User: The target is an acyl carrier protein from an unclassified Candidatus Omnitrophota bacterium.

Its sequence: MAAIKTENLEKELRSLIAEIIEVEEEKITLDASFVEDLGMDSMMALEILAAIEKKYKLRVPEEHLTKITNLKQVLNTTKEFLGKK

My starting minibinder, 93 residues long: SKEAKKLLRERIALRKALEDLYKEFLKRKNPSSIDEIKEEQLKILFDALDNLDRKAKKNPSKIKKYARRLKILQKFYERVAAELIKEFEELEQ

Computed backbone of the complex, before any changes:
Amino acid sequence: MAAIKTENLEKELRSLIAEIIEVEEEKITLDASFVEDLGMDSMMALEILAAIEKKYKLRVPEEHLTKITNLKQVLNTTKEFLGKK
Amino acid sequence: SKEAKKLLRERIALRKALEDLYKEFLKRKNPSSIDEIKEEQLKILFDALDNLDRKAKKNPSKIKKYARRLKILQKFYERVAAELIKEFEELEQ
């Protein structure tokens, strides 16, 4: 199991998100909007959160459902809850 | 098929549950940033159910895929509902 570091975490999240949204990884920049730029719908947002919780064995409070908006927000949220693990 | 009918029944049941929960939330919500976030959470769940409904109707050969997605949606519904119900109970005490 790979160590969770900021650099590795970003790569892992980009790959996971790219698979669910079905876009190329290089289109997922830190600030690219999942909805407006990449075509994510709400079910995909839930799938992303569920996949993050499964992969990193986290429970992310539901108030963060609204933060599945770009890679930067997902990265910051995941880092926050990994620090509390 | 049995799987398609089961998926339809479950989607209808979840929609009614979401509608009932949203009605209760609207009765109790305050003009605050926290209640705005909770309302947005509920709208995300409604939107996800709409996305799932549309795709399940268009792709009947993928019923098992959409059943798995519905379970994910049901999980988040239960979590959001549990938080809102806890808050409702605290207000009534």
């Amino acid at each position: 199991m790979a160590a969770i570091k900021t650099e590795n975490l970003e790569k892992e999240l980009r790959s996971l998100i790219a698979e669910i949204i079905e876009v190329e990884e290089e289109k997922i920049t830190l600030d690219a909007s999942f909805v407006e730029d990449l075509g994510m719908d709400s079910m995909m947002a839930l799938e992303i959160l569920a996949a993050i919780e499964k992969k990193y064995k986290l429970r992310v409070p539901e108030e963060h459902l609204t933060k599945i908006t770009n890679l930067k927000q997902v990265l910051n949220t995941t880092k926050e809850f990994l620090g509390k693990k | 098929s049995k799987e398609a009918k089961k998926l339809l029944r479950e989607r209808i049941a979840l929609r009614k549950a979401l509608e009932d929960l949203y009605k209760e939330f609207l009765k109790r919500k305050n003009p605050s940033s926290i209640d705005e976030i909770k309302e947005e959470q509920l709208k995300i769940l409604f939107d996800a159910l709409d996305n799932l409904d549309r795709k399940a109707k268009k792709n009947p050969s993928k019923i098992k895929k959409y059943a798995r997605r519905l379970k994910i949606l049901q999980k988040f519904y239960e979590r959001v509902a549990a938080e809102l119900i806890k808050e409702f109970e605290e207000l009534e005490q």

What is the site like?

Expert: The target presents a hydrophobic patch, including M43, L46, L49 and L65, bordered by acidic D41, E47, E53 and E62. The binder covers it with helices 2 and 3. All structures and outcomes here are computed, not measured.

User: Estimate whether the binder swaps K75E and E83L improve, impair or maintain binding.

Expert: They likely maintain it, so the start remains the incumbent. K75's salt bridge to target E53 disappears, while position 83 only grazes target E62 either way. That bridge seems dispensable here.

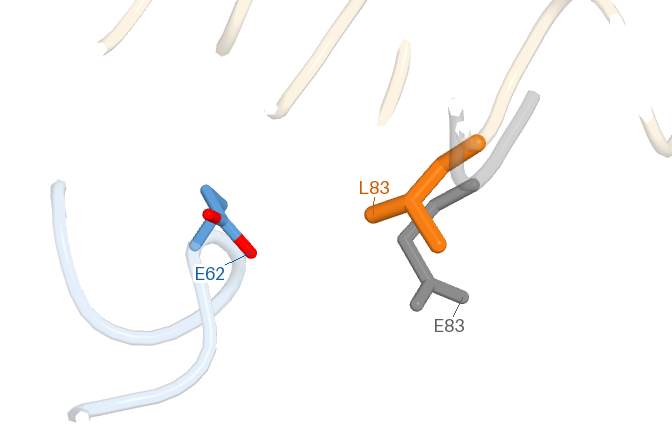
E83L beside target E62, with the old side chain gray, the new orange and target residues blue. These views use one predicted model apiece and draw its polar contacts as dashes; the text counts only contacts that most of the models share.

User: Are N51Y and K75E expected to increase affinity?

Expert: No; a large decrease is expected, with no reliable pose. Binder N51 hydrogen-bonds to the backbone of target S42 and M43, which a bulky tyrosine probably cannot reproduce. K75E's earlier tolerance casts suspicion on N51Y without isolating it.

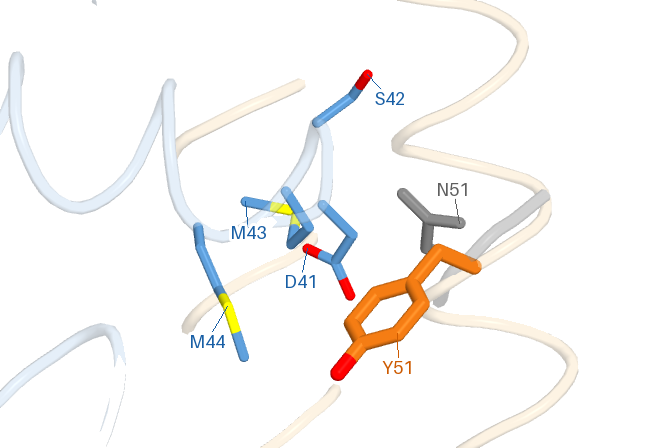
N51Y laid onto the earlier pose, near target D41, S42 and M43.

User: Is binding preserved, improved or reduced following A48V and I72F?

Expert: Sharply reduced, in the prediction. Binder A48 and I72 both touch target M43. Enlarging them may crowd it, though the new arrangement is uncertain.

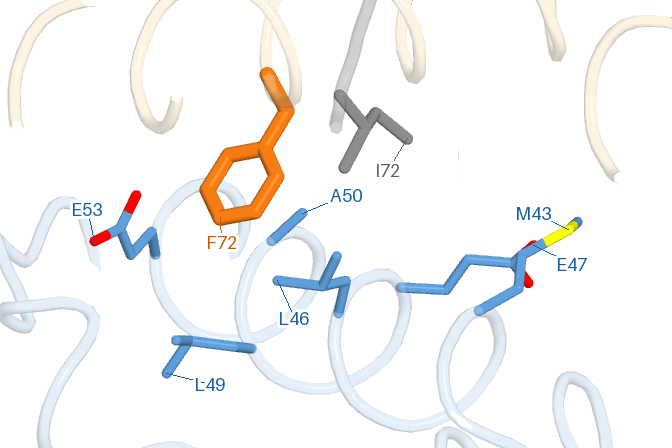
I72F near target M43, L46 and A50.

User: What is your estimate for I37F with R79Y?

Expert: It likely impairs binding severely, leaving no convincing pose. Binder I37 rests against target E63, while R79 bridges target E53 and E62. Tyrosine cannot supply that positive charge, but either swap could be responsible.

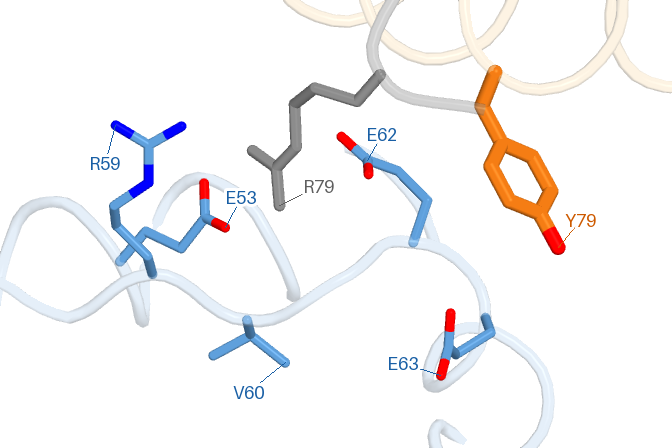
R79Y among target E53, R59, V60 and E62.

User: Should E40D and L73Y raise affinity?

Expert: No; a steep drop is expected, and placement becomes unreliable. Binder E40 hardly reaches target T66, whereas L73 lies against target M43, where a larger, polar-tipped ring may fit poorly.

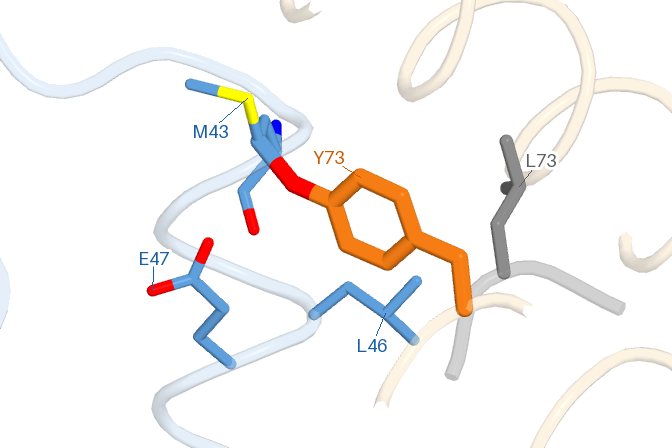
L73Y near target M43, L46 and E47.

User: How does binding fare following A48D and V80R?

Expert: It is predicted to be greatly reduced, without a dependable pose. Binder A48 meets target S42 and M43, and V80 meets target E62. Arginine could suit that glutamate, but burying aspartate at 48 is plausibly costly.

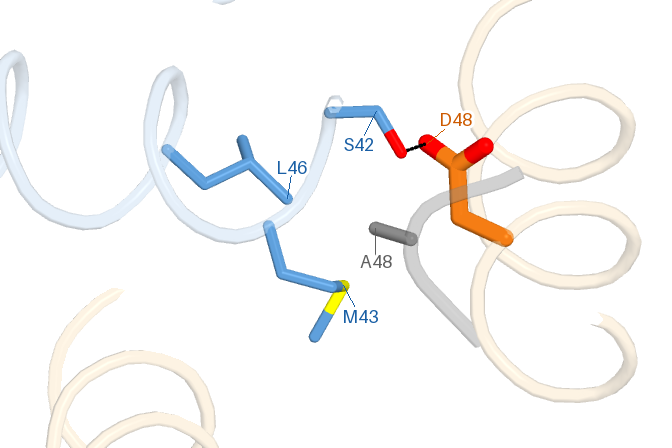
A48D beside target S42, M43 and L46.

User: Estimate the effect of A48E with L73F.

Expert: Binding is likely much impaired. Both original side chains make nonpolar contact with target M43. Added charge and bulk may disrupt that fit, although no trustworthy pose shows how.

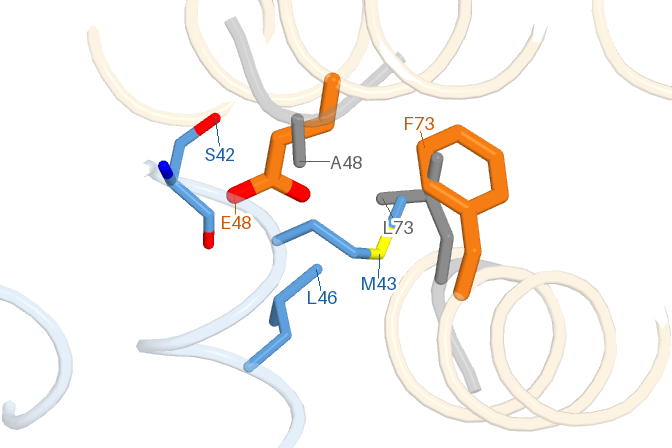
A48E and L73F around target S42, M43 and L46.

User: Is higher affinity expected from K75E and R79Y?

Expert: No; a large loss is expected, with the docking unresolved. This design removes both binder salt bridges to target E53, plus R79's to target E62. The acidic rim may need at least one positive partner.

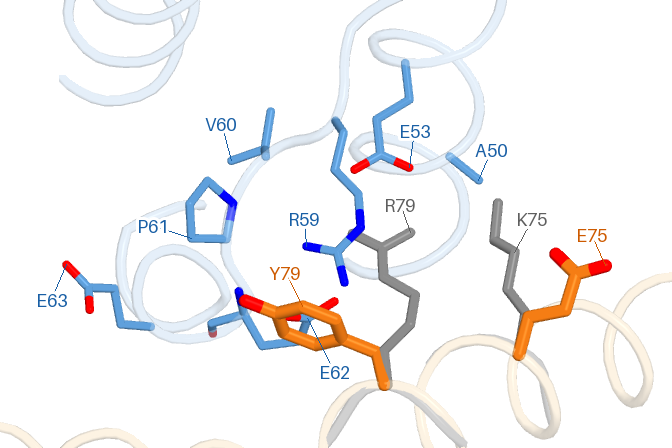
R79Y and K75E laid onto the earlier pose, near target E53, R59 and E62.

User: Is binding preserved after I37K and A48P?

Expert: No, predicted binding falls heavily and the pose is uncertain. Lysine might complement target E63, which I37 touches, but proline may distort binder helix 2 where it meets target S42 and M43.

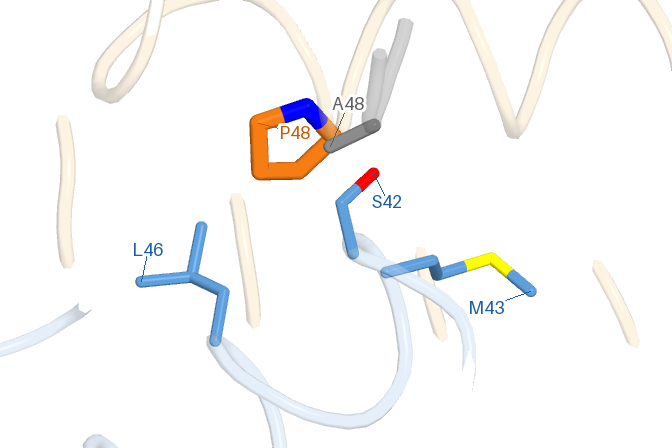
A48P beside target S42, M43 and L46.

User: Do Q41N and I72A improve, impair or maintain binding?

Expert: They likely impair it badly, and no clear pose emerges. Binder Q41 reaches target E62, and I72 covers target M43 and L46. Shortening both probably leaves gaps.

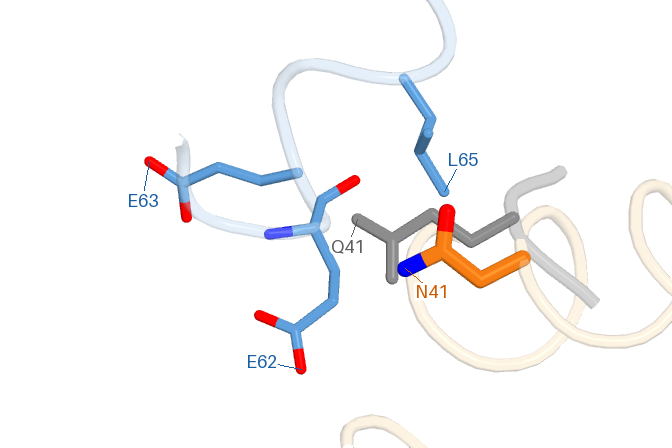
Q41N near target E62, E63 and L65.

User: Would A48F with I72Q increase affinity?

Expert: No; a major decrease is expected, with no credible placement. Phenylalanine may overfill alanine's space by target S42 and M43, while glutamine brings a polar group to the hydrophobic patch.

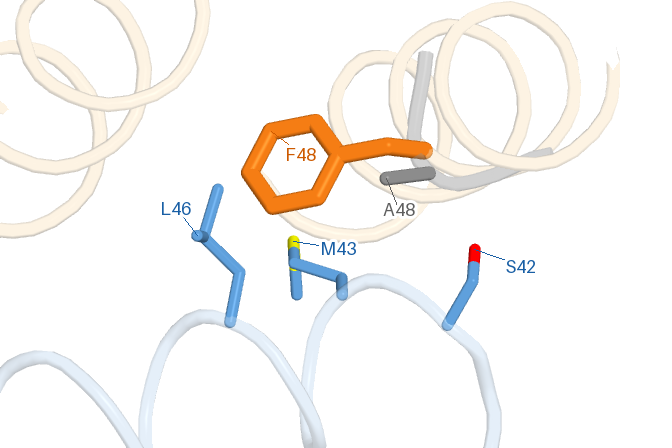
A48F beside target S42, M43 and L46.

User: What happens to binding following L45F and D47E?

Expert: It is predicted to be reduced, so the start is still the incumbent. Glancing contacts become firmer: binder F45 presses on target L46, and binder E47 hydrogen-bonds to target S42. However, binder N51 loses its bond to that serine's backbone, which may outweigh the gains.

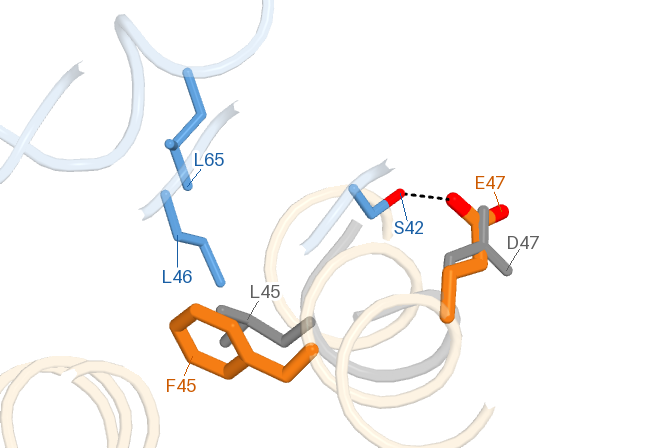
L45F and D47E near target S42, L46 and L65.

User: Estimate what I44F with D47S does to binding.

Expert: It likely improves it, and this design becomes the incumbent. Where I44 touches only target L65, F44 spans target S42, A45, L46, L65 and T66. Binder S47 gains a hydrogen bond to target S42, though I37 slips off target E63. The ring plausibly fills spare space while the small serine leaves binder N51 undisturbed, but their contributions are not separated.

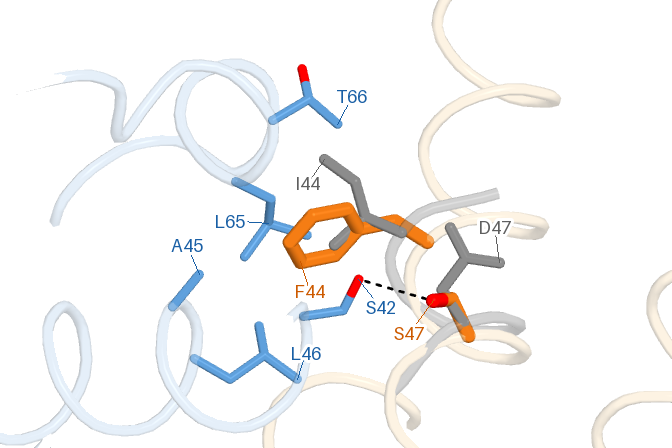
I44F and D47S with target S42, A45, L46, L65 and T66.

User: On that incumbent, are I37E and R69N expected to increase affinity?

Expert: Yes, an increase is expected, and both carry forward. Position 37, previously without a stable contact, now forms a salt bridge with target K67, despite lying against like-charged target E63. N69 gives up arginine's bridge to target E47 but still touches it and target M43. The new pairing may repay that loss.

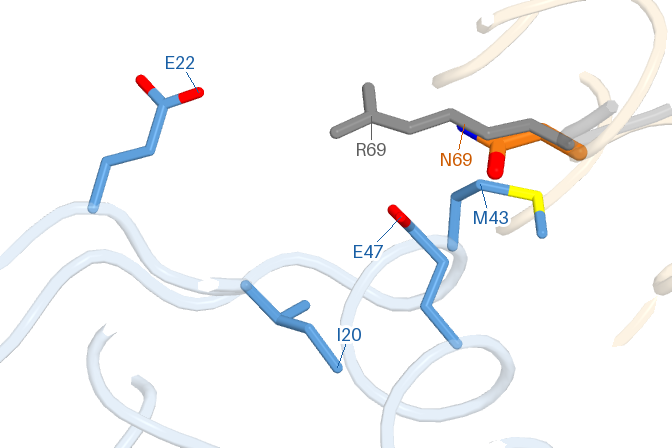
R69N near target E22, M43 and E47.

User: Is binding preserved, improved or reduced following E3K and Q74E?

Expert: Preserved, by prediction, and the incumbent stays. Neither position engages the target consistently, before or after. Binder E37's bridge to target K67 disappears, which cautions against crediting it alone for the previous gain.

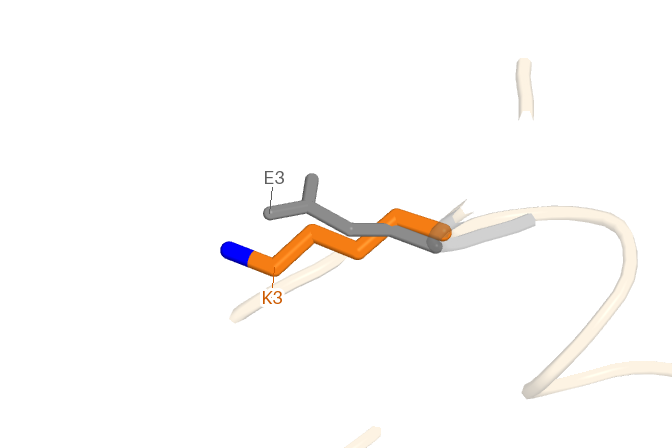
E3K, with no target residue close enough to draw.

User: What is your estimate for E37Y with N69F?

Expert: It likely impairs binding. Y37 loses contact with target E63 and K67, while F69 adds target L46. Target M43 trades binder A48 and I72 for K55 and Y66, and binder K65 loses its bridge to target E22. This suggests a less favorable seating.

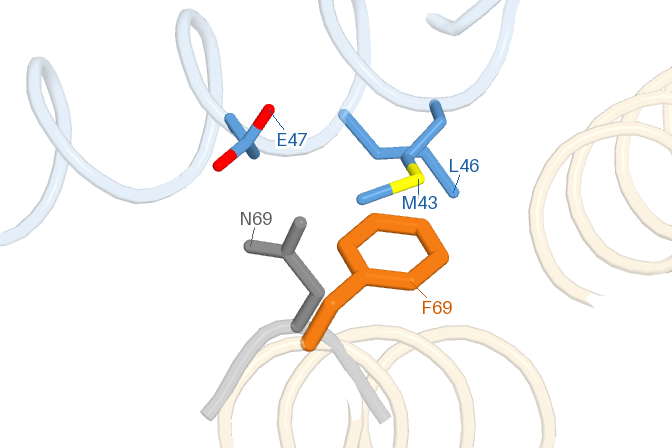
N69F against target M43, L46 and E47.

User: Should E37D and L73M raise affinity?

Expert: No; a decrease is expected. The shorter D37 loses the bridge to target K67. M73 still touches target M43, but binder A48 and I72 leave that methionine as L52 and K55 meet it. Binder F76 gains target E62, while F44 loses target T66. The reshuffled packing may fit less well.

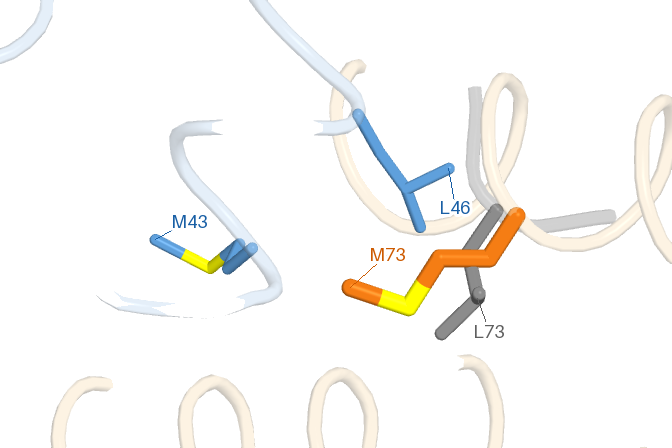
L73M beside target M43 and L46.

User: How does binding fare following E83N and E92A?

Expert: It is predicted to be preserved, and neither swap is kept. N83 replaces a like-charge approach to target E62 with a hydrogen bond, while position 92 stays out of the interface. The contacts do not explain why no gain follows.

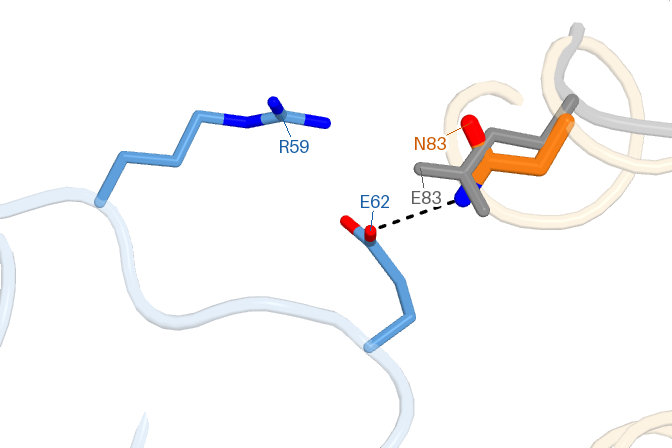
E83N near target R59 and E62.

User: Which design comes out best overall?

Expert: The one carrying I37E, I44F, D47S and R69N, predicted to bind far better than the start.

Its sequence: SKEAKKLLRERIALRKALEDLYKEFLKRKNPSSIDEEKEEQLKFLFSALDNLDRKAKKNPSKIKKYARNLKILQKFYERVAAELIKEFEELEQ

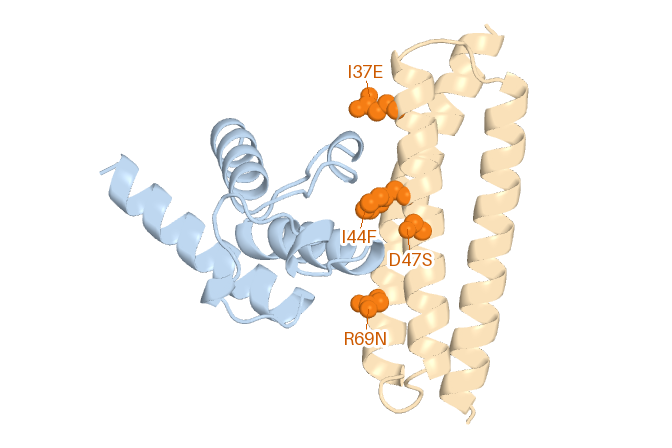
The final complex, target pale blue and binder pale orange, with side chains changed from the start as orange spheres.

User: What does this target want from a binder?

Expert: The predictions favor a closely fitted nonpolar center: aromatic F44 and F76 over target L46 and L65, with small A48 and aliphatic I72 and L73 around target M43. Beside it, they favor compact hydrogen bonders, S47 and N51, at target S42, and accept neutral N69 by target E47.

Around the rim, the favored design pairs binder R79 with target E53 and E62, K55 with target D41, K65 with target E22, and E37 with target K67. Binder K75 and E83 appear more forgiving.

The predictions disfavor designs with bulk, charge or proline at binder position 48, tyrosine at 51 or 79, or replacements at 72 and 73, as well as new contacts that displace N51's hydrogen bonding or the packing around target M43. Because the swaps come in pairs, these single-position preferences remain inferences.